# Mutating an antibody Fv against a lambda phage conserved protein

The target was a lambda phage conserved protein from Alteromonadales: MDNEKIRKLRELIDDVANSSTKKSAAPYAQKLDSMVANIIGDLNGYTAGKLTEAVIYAKEASGEVSNRENLLSSMRNSWAVFESDVINGDSGKQKK

The starting Fv was: VH: QVQLVQSGAEVKKPGASVKVSCKASGYDITRGDMHWVRQAPGQGLEWMGRIILLYNVIKYAPRLQDRVTMTRDTSTSTVYMELSSLRSEDTAVYYCARLGPGPFGSEDYWGQGTTVTVSS VL: DVVMTQSPLSLPVTLGQPASISCKSSQSLDFSGDNSVLNWFQQRPGQSPRRLIYEASNRDSGVPDRFSGSGSGTDFTLKISRVEAEDVGVYYCMQEKDDADTFGQGTRLEIK

Computed backbone of the complex, before any changes:
Amino acid sequence: MDNEKIRKLRELIDDVANSSTKKSAAPYAQKLDSMVANIIGDLNGYTAGKLTEAVIYAKEASGEVSNRENLLSSMRNSWAVFESDVINGDSGKQKK
Amino acid sequence: QVQLVQSGAEVKKPGASVKVSCKASGYDITRGDMHWVRQAPGQGLEWMGRIILLYNVIKYAPRLQDRVTMTRDTSTSTVYMELSSLRSEDTAVYYCARLGPGPFGSEDYWGQGTTVTVSS
Amino acid sequence: DVVMTQSPLSLPVTLGQPASISCKSSQSLDFSGDNSVLNWFQQRPGQSPRRLIYEASNRDSGVPDRFSGSGSGTDFTLKISRVEAEDVGVYYCMQEKDDADTFGQGTRLEIK
């Protein structure tokens, strides 16, 4: 997975999480789910799970929710593991 | 309250198939992955595979991938595990488990287990 | 397959005393830096399993803080700081590297 795809995934995750309502998040969430669906089958199950967690936390954090900061923290933690794997780990190992 | 309720015990002959259901309540089943784990009598746990329910992507244990099929029905909040070409060594308790995000961190929930007995 | 070896296989403990369970993997479980793909499960007699620890050291929601996990690479430890009667059961480590998840053989914890 290239760095541009990783950047676009993160931008969509942030767009979902920063939406003021669940309804306003929906277009970003649909685009995010489409992009994730195209790549997630190629990831190992652990890495796929971390990406899925980040997506779920972002969707839950959208709008006015009382536990928003906990959800965003969990989202960032799951994203960090996913990103680290696809850049530096087995799923992200690019030839040199 | 999150619950995973599995179908009842099954007795099968070698060569048959079994389909175990796992019905979720108390949460949106797309908010986590569903795992299947089995335990033969007097033995430890064996992972069978997982469904990434949000995207309907399945990862099977390599030793079982030719005989196991996992499916979902989101309209009934139910996941299924089907094991074909049964052998006596498939006698086990079969568990579904939901692992994933919760409001207070990572959570797990398990079904009660389904006993499958394969005897000739 | 990654082989997971637990020791001891049987662990009698006096109530209120600490317990320590070792798990060794045949391959490194390091995952993208300082993350380890190692879980600990508890199975009480007659019950379904329950996850205690994920990613080597993180407690699942609702797990008492007397349970702690540590380790990296190939060597991992589950500790119970003060064993209670409800801790009787079998404890399993599990790795989830490379879509071929495997459990250790289990450690039976008993009150003596």

The site was mostly helical, with a hydrophobic patch around V36, I40 and T52, a loop at L43 and N44, and acidic residues including E53, E60 and D85. The heavy chain covered the patch, while the light chain surrounded Y46.

Antibody residues are marked heavy or light and numbered sequentially along each chain; unmarked residues are the target's. All structures and binding effects were predicted computationally, not measured.

## Trial 1: heavy K to T at position 59, P to W at 101, G to W at 102; light E to V at 55

Heavy K59 hydrogen-bonded to the G41 and L43 backbone. In CDR-H3, heavy P101 lay against E53, I56 and Y57, and heavy G102 grazed Y57. Light E55 hydrogen-bonded to Y46 and paired with K50.

With these mutations, predicted binding was greatly reduced. The pose shifted, both tryptophans made little contact, and light V55 kept only packing on Y46. The added bulk apparently did not repay the lost polar bonds.

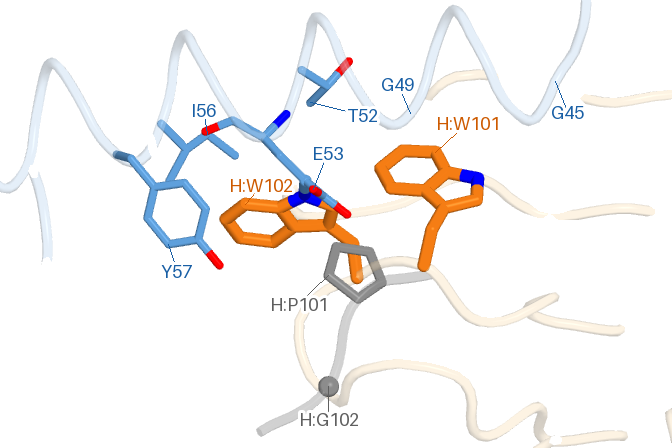
Heavy P to W at 101 and G to W at 102 near E53 and Y57, overlaid on the new pose, with old side chains gray, new ones orange and target residues blue. Throughout, dashed lines are the polar contacts of just the one model drawn; only those that persist from model to model count as bonds in the text.

## Trial 2: heavy R to V at position 31, Y to N at 55, P to Y at 103; light D to L at 99

Heavy R31 formed a salt bridge with E60, heavy Y55 in CDR-H2 covered the patch, and heavy P103 brushed N67. Light D99 in CDR-L3 hydrogen-bonded to the G45 backbone.

Versus the parent, this variant was predicted to bind far worse. No reliable pose emerged, though removing the ring from the patch was a plausible cause.

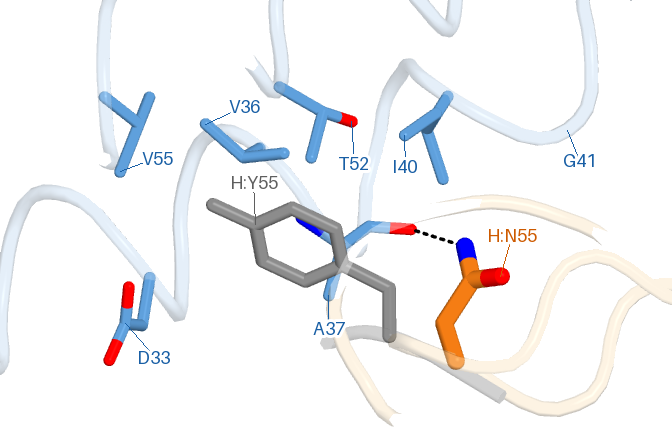
Heavy Y to N at 55, with V36, I40 and T52.

## Trial 3: heavy L to V at position 54; light D to I at 99

Heavy L54 rested on T52, and light D99 touched N44 and G45.

Computed affinity fell far below the parent's. Heavy V54 hardly reached T52, and light I99 moved to Q94 and K95 without the G45 bond. Either loss could have mattered.

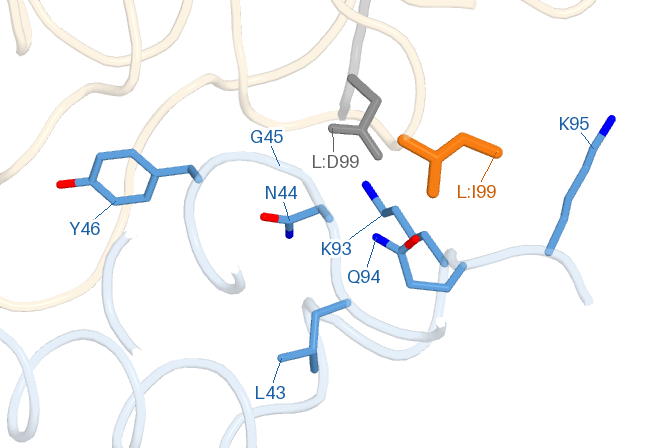
Light D to I at 99, with G45, Q94 and K95.

## Trial 4: heavy R to K at position 31, Y to F at 55

Heavy R31 in CDR-H1 paired with E60, while heavy Y55 hydrogen-bonded to D33 from its seat on the patch.

With both applied, predicted binding was enhanced, and this became the parent. Heavy K31 kept the salt bridge and added packing on I56. Heavy F55 gave up the D33 bond but kept its packing, suggesting that the ring mattered more than the hydroxyl. Neither mutation was tested alone.

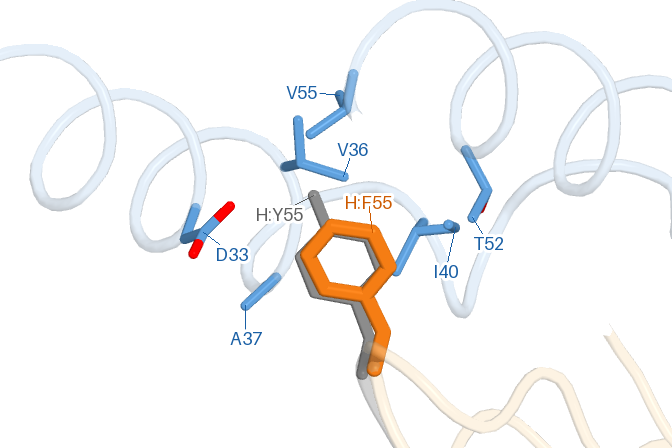
Heavy Y to F at 55, with D33, V36 and I40.

## Trial 5: heavy F to M at position 55, K to Y at 59, P to R at 101; light D to K at 99

Heavy F55 spanned the patch, heavy K59 now only grazed G41 and L43, and heavy P101 brushed E53. Light D99 held the G45 backbone.

This variant was modelled to bind far worse than the parent. Heavy Y59 and light K99 found backbone bonds, but heavy M55 covered only D33 and V36, and heavy R101 approached K50. Thinner packing and charge repulsion probably outweighed the gains.

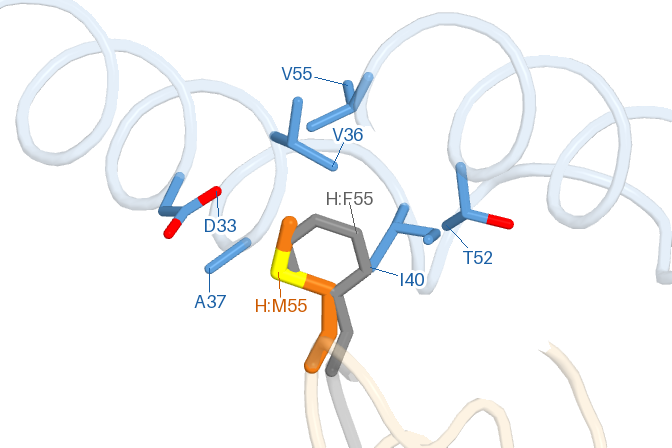
Heavy F to M at 55, with D33, V36 and I40.

## Trial 6: heavy G to L at position 32, F to I at 55; light D to T at 98, D to A at 99

Heavy G32 and light D98 skimmed I56 and N44, respectively. Heavy F55 occupied the patch, and light D99 bonded to G45.

Expected affinity dropped sharply. Without a dependable pose, the contacts offered no explanation.

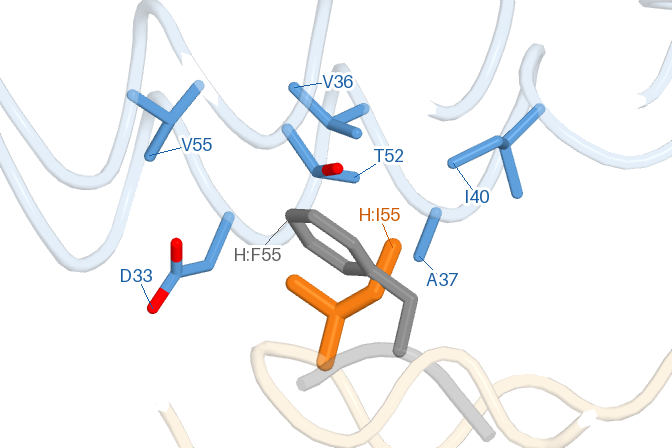
Heavy F to I at 55, with V36, I40 and T52.

## Trial 7: heavy I to F at position 29; light E to D at 96

Heavy I29 in CDR-H1 had no consistent target contact, and light E96 in CDR-L3 just reached Y46.

With these mutations, predicted binding was much weaker. The contacts were essentially unchanged and did not explain it.

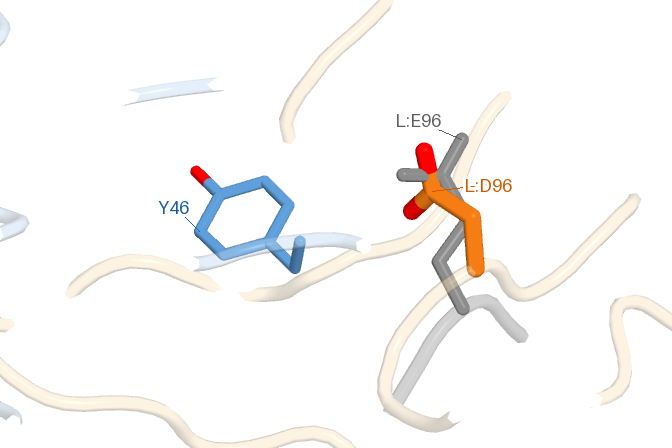
Light E to D at 96, beside Y46.

## Trial 8: heavy G to W at position 32, L to D at 54; light S to R at 32, E to F at 96

Light S32 in CDR-L1 hydrogen-bonded to S84 and D85. Heavy G32 and heavy L54 grazed I56, and light E96 grazed Y46.

Versus the parent, the variant was computed to bind far worse and could not be placed reliably. Crowding by three larger side chains was one possible cause.

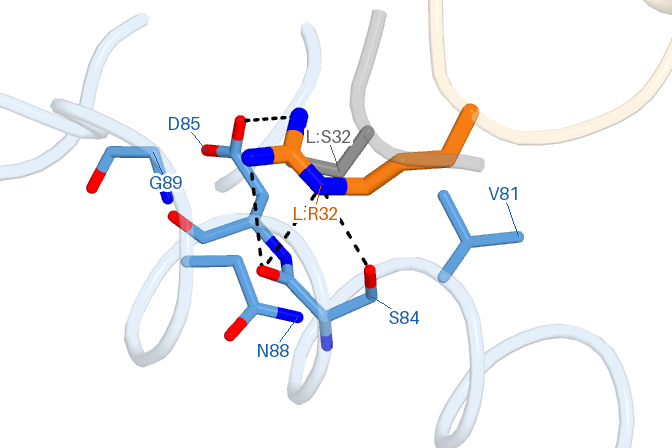
Light S to R at 32, with S84 and D85.

## Trial 9: heavy L to H at position 54, F to M at 55, P to M at 103; light S to L at 32

Heavy L54 bordered the patch under heavy F55, heavy P103 brushed I56 and Y57, and light S32 held S84 and D85.

Predicted affinity decreased greatly, and the pose was uncertain. Losing the ring or the serine hydroxyl may have contributed.

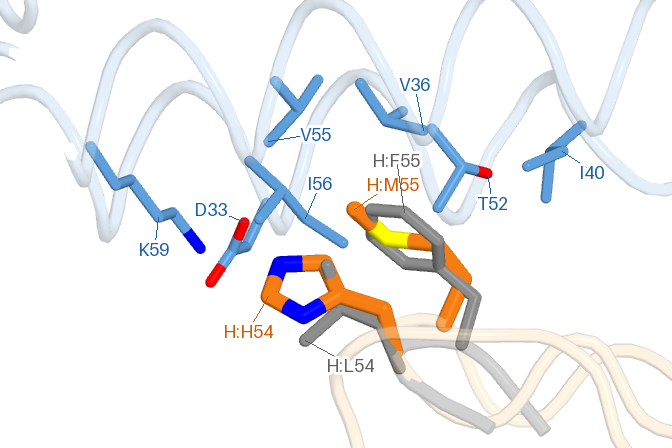
Heavy F to M at 55 and L to H at 54, with I40, T52 and I56.

## Trial 10: heavy F to R at position 55, P to L at 103; light V to Y at 37, E to D at 55

Heavy F55 sat on the patch and heavy P103 near Y57. Light V37 and light E55 both engaged Y46, with the glutamate also pairing with K50.

With these applied, modelled binding was greatly reduced. No trustworthy pose remained, but arginine seemed poorly suited to a largely nonpolar patch.

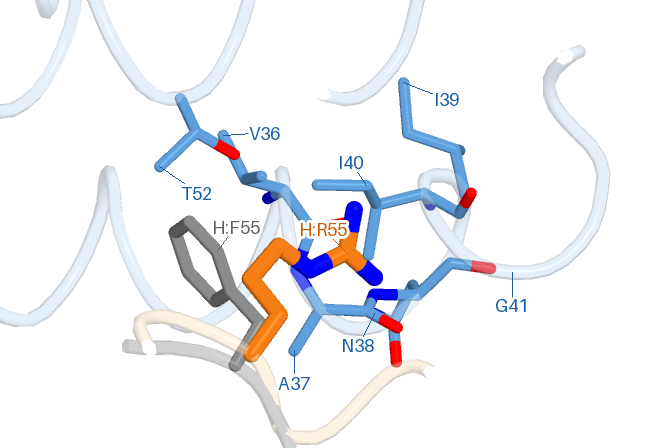
Heavy F to R at 55, overlaid on the parent's pose, with V36 and I40.

## Trial 11: heavy F to Y at position 55; light F to H at 31

Heavy F55 covered the patch, and light F31 in CDR-L1 lay against Y46, V81 and D85.

The pair was predicted to bind worse than the parent. Heavy Y55 regained the D33 hydrogen bond, and light H31 made one to D85 but packed only against Y46. The new bonds apparently did not compensate for the lost hydrophobic surface.

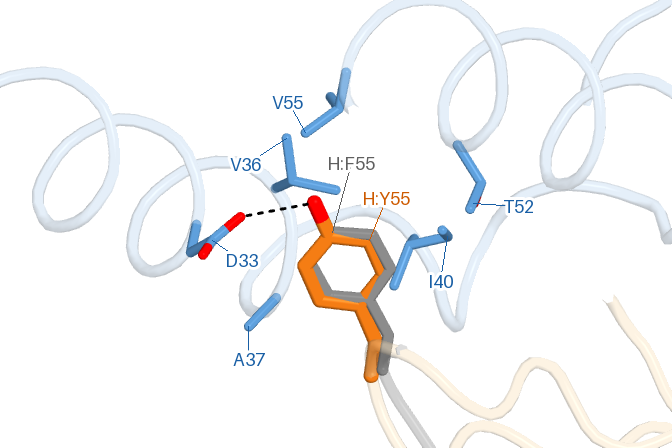
Heavy F to Y at 55, with D33 and I40.

## Trial 12: heavy P to Y at position 101; light V to Y at 37

Heavy P101 grazed E53, and light V37 in CDR-L1 rested on Y46.

Computed affinity fell far below the parent's. Light Y37 also reached N44, but heavy Y101 made little contact. The pose shifted and heavy R50 lost its G45 bond, perhaps because the larger rings displaced the Fv.

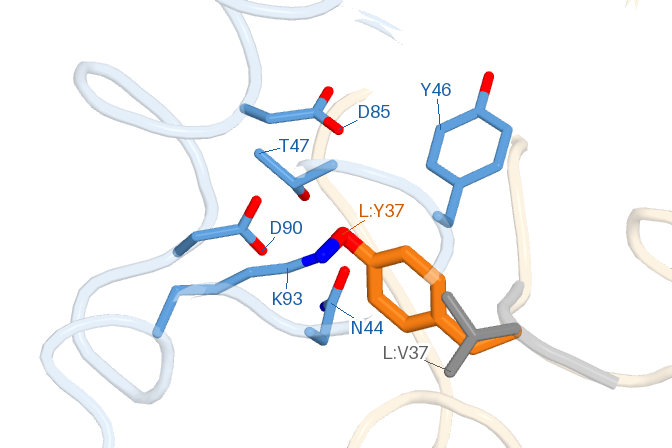
Light V to Y at 37, overlaid on the new pose, with N44 and Y46.

## Trial 13: heavy I to Y at position 52, K to W at 59; light N to W at 35, E to L at 96

Heavy I52 in CDR-H2 packed against A48 and T52. Heavy K59 skimmed G41 and L43, and both light residues skimmed Y46.

With these mutations, expected binding was much reduced. All four new residues packed against the target, so the contacts explained little, although heavy R50 again lost its G45 bond.

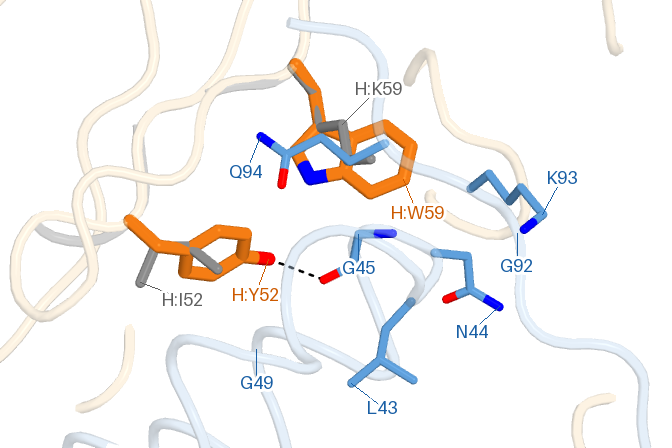
Heavy I to Y at 52 and K to W at 59, with L43, G45 and G49.

## Trial 14: heavy G to N at position 102, P to E at 103; light V to L at 37, D to V at 99

Heavy G102 made a backbone hydrogen bond with Y57, which heavy P103 brushed. Light V37 touched Y46, and light D99 held G45.

Versus the parent, this variant was predicted to bind better, and it replaced the parent. In a shifted pose, heavy E103 packed against and hydrogen-bonded to both E53 and Y57, despite E53's like charge, while heavy N102 only grazed E53. Light L37 stayed on Y46, and light V99 met D42 and L43. Heavy R50 exchanged its G45 bond for one to the L43 backbone. The gain probably reflected this overall reseating, and no single mutation could be credited.

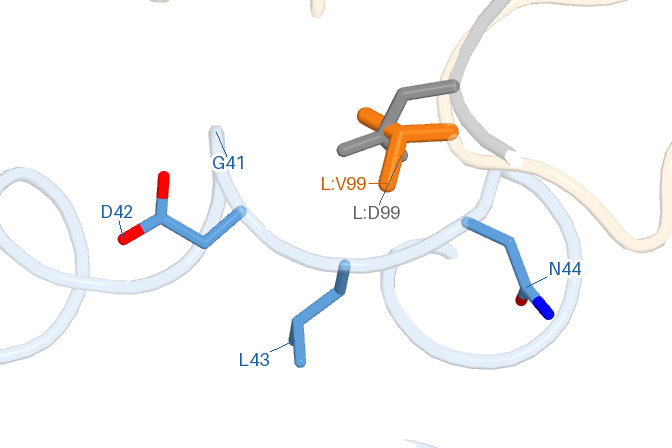
Light D to V at 99, overlaid on the new pose, with D42 and L43.

## Trial 15: heavy K to L at position 31, F to E at 104; light F to L at 31, D to N at 98

Heavy K31 paired with E60, and heavy F104 lay across E53, I56 and Y57. Light F31 touched Y46, D85 and D90, while light D98 grazed N44.

Predicted affinity decreased sharply. The salt bridge disappeared, heavy E104 made no lasting contact, and light L31 missed D90. These losses probably added up.

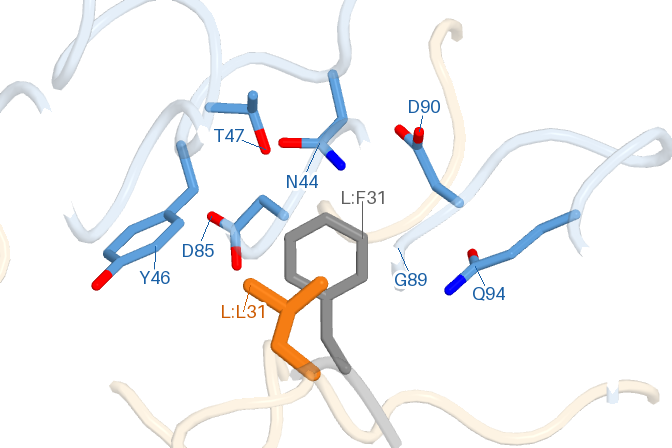
Light F to L at 31, with Y46, D85 and D90.

## The final design and what the target wants

The best design came from trial 14, retained both mutations from trial 4, and was predicted to bind far better than the start: VH: QVQLVQSGAEVKKPGASVKVSCKASGYDITKGDMHWVRQAPGQGLEWMGRIILLFNVIKYAPRLQDRVTMTRDTSTSTVYMELSSLRSEDTAVYYCARLGPNEFGSEDYWGQGTTVTVSS VL: DVVMTQSPLSLPVTLGQPASISCKSSQSLDFSGDNSLLNWFQQRPGQSPRRLIYEASNRDSGVPDRFSGSGSGTDFTLKISRVEAEDVGVYYCMQEKDVADTFGQGTRLEIK

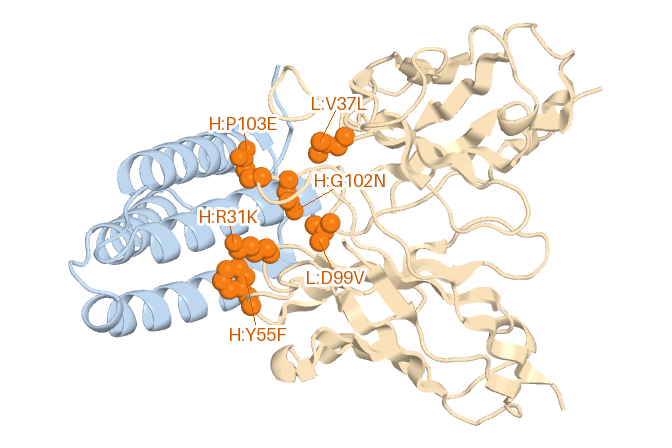
The final complex, with the target pale blue, the binder pale orange and side chains differing from the start as orange spheres.

The predictions favored phenylalanine at heavy 55 on the hydrophobic patch, flanked by aliphatic residues at heavy 52, 54 and 57. They also favored lysine at heavy 31 opposite E60, arginine at heavy 50 on the loop backbone, and heavy E103 and F104 against E53 and Y57. On the light chain, they favored phenylalanine at 31 and an aliphatic residue at 37 around Y46, with serine at 32 bonding to D85. Valine at light 99 suited the shifted pose, although other nonpolar residues there appeared in losing variants.

The predictions disfavored sets of mutations that removed the ring at heavy 55, broke the E60 salt bridge or introduced bulky aromatics at new positions. Because every trial combined mutations, these preferences remain inferences.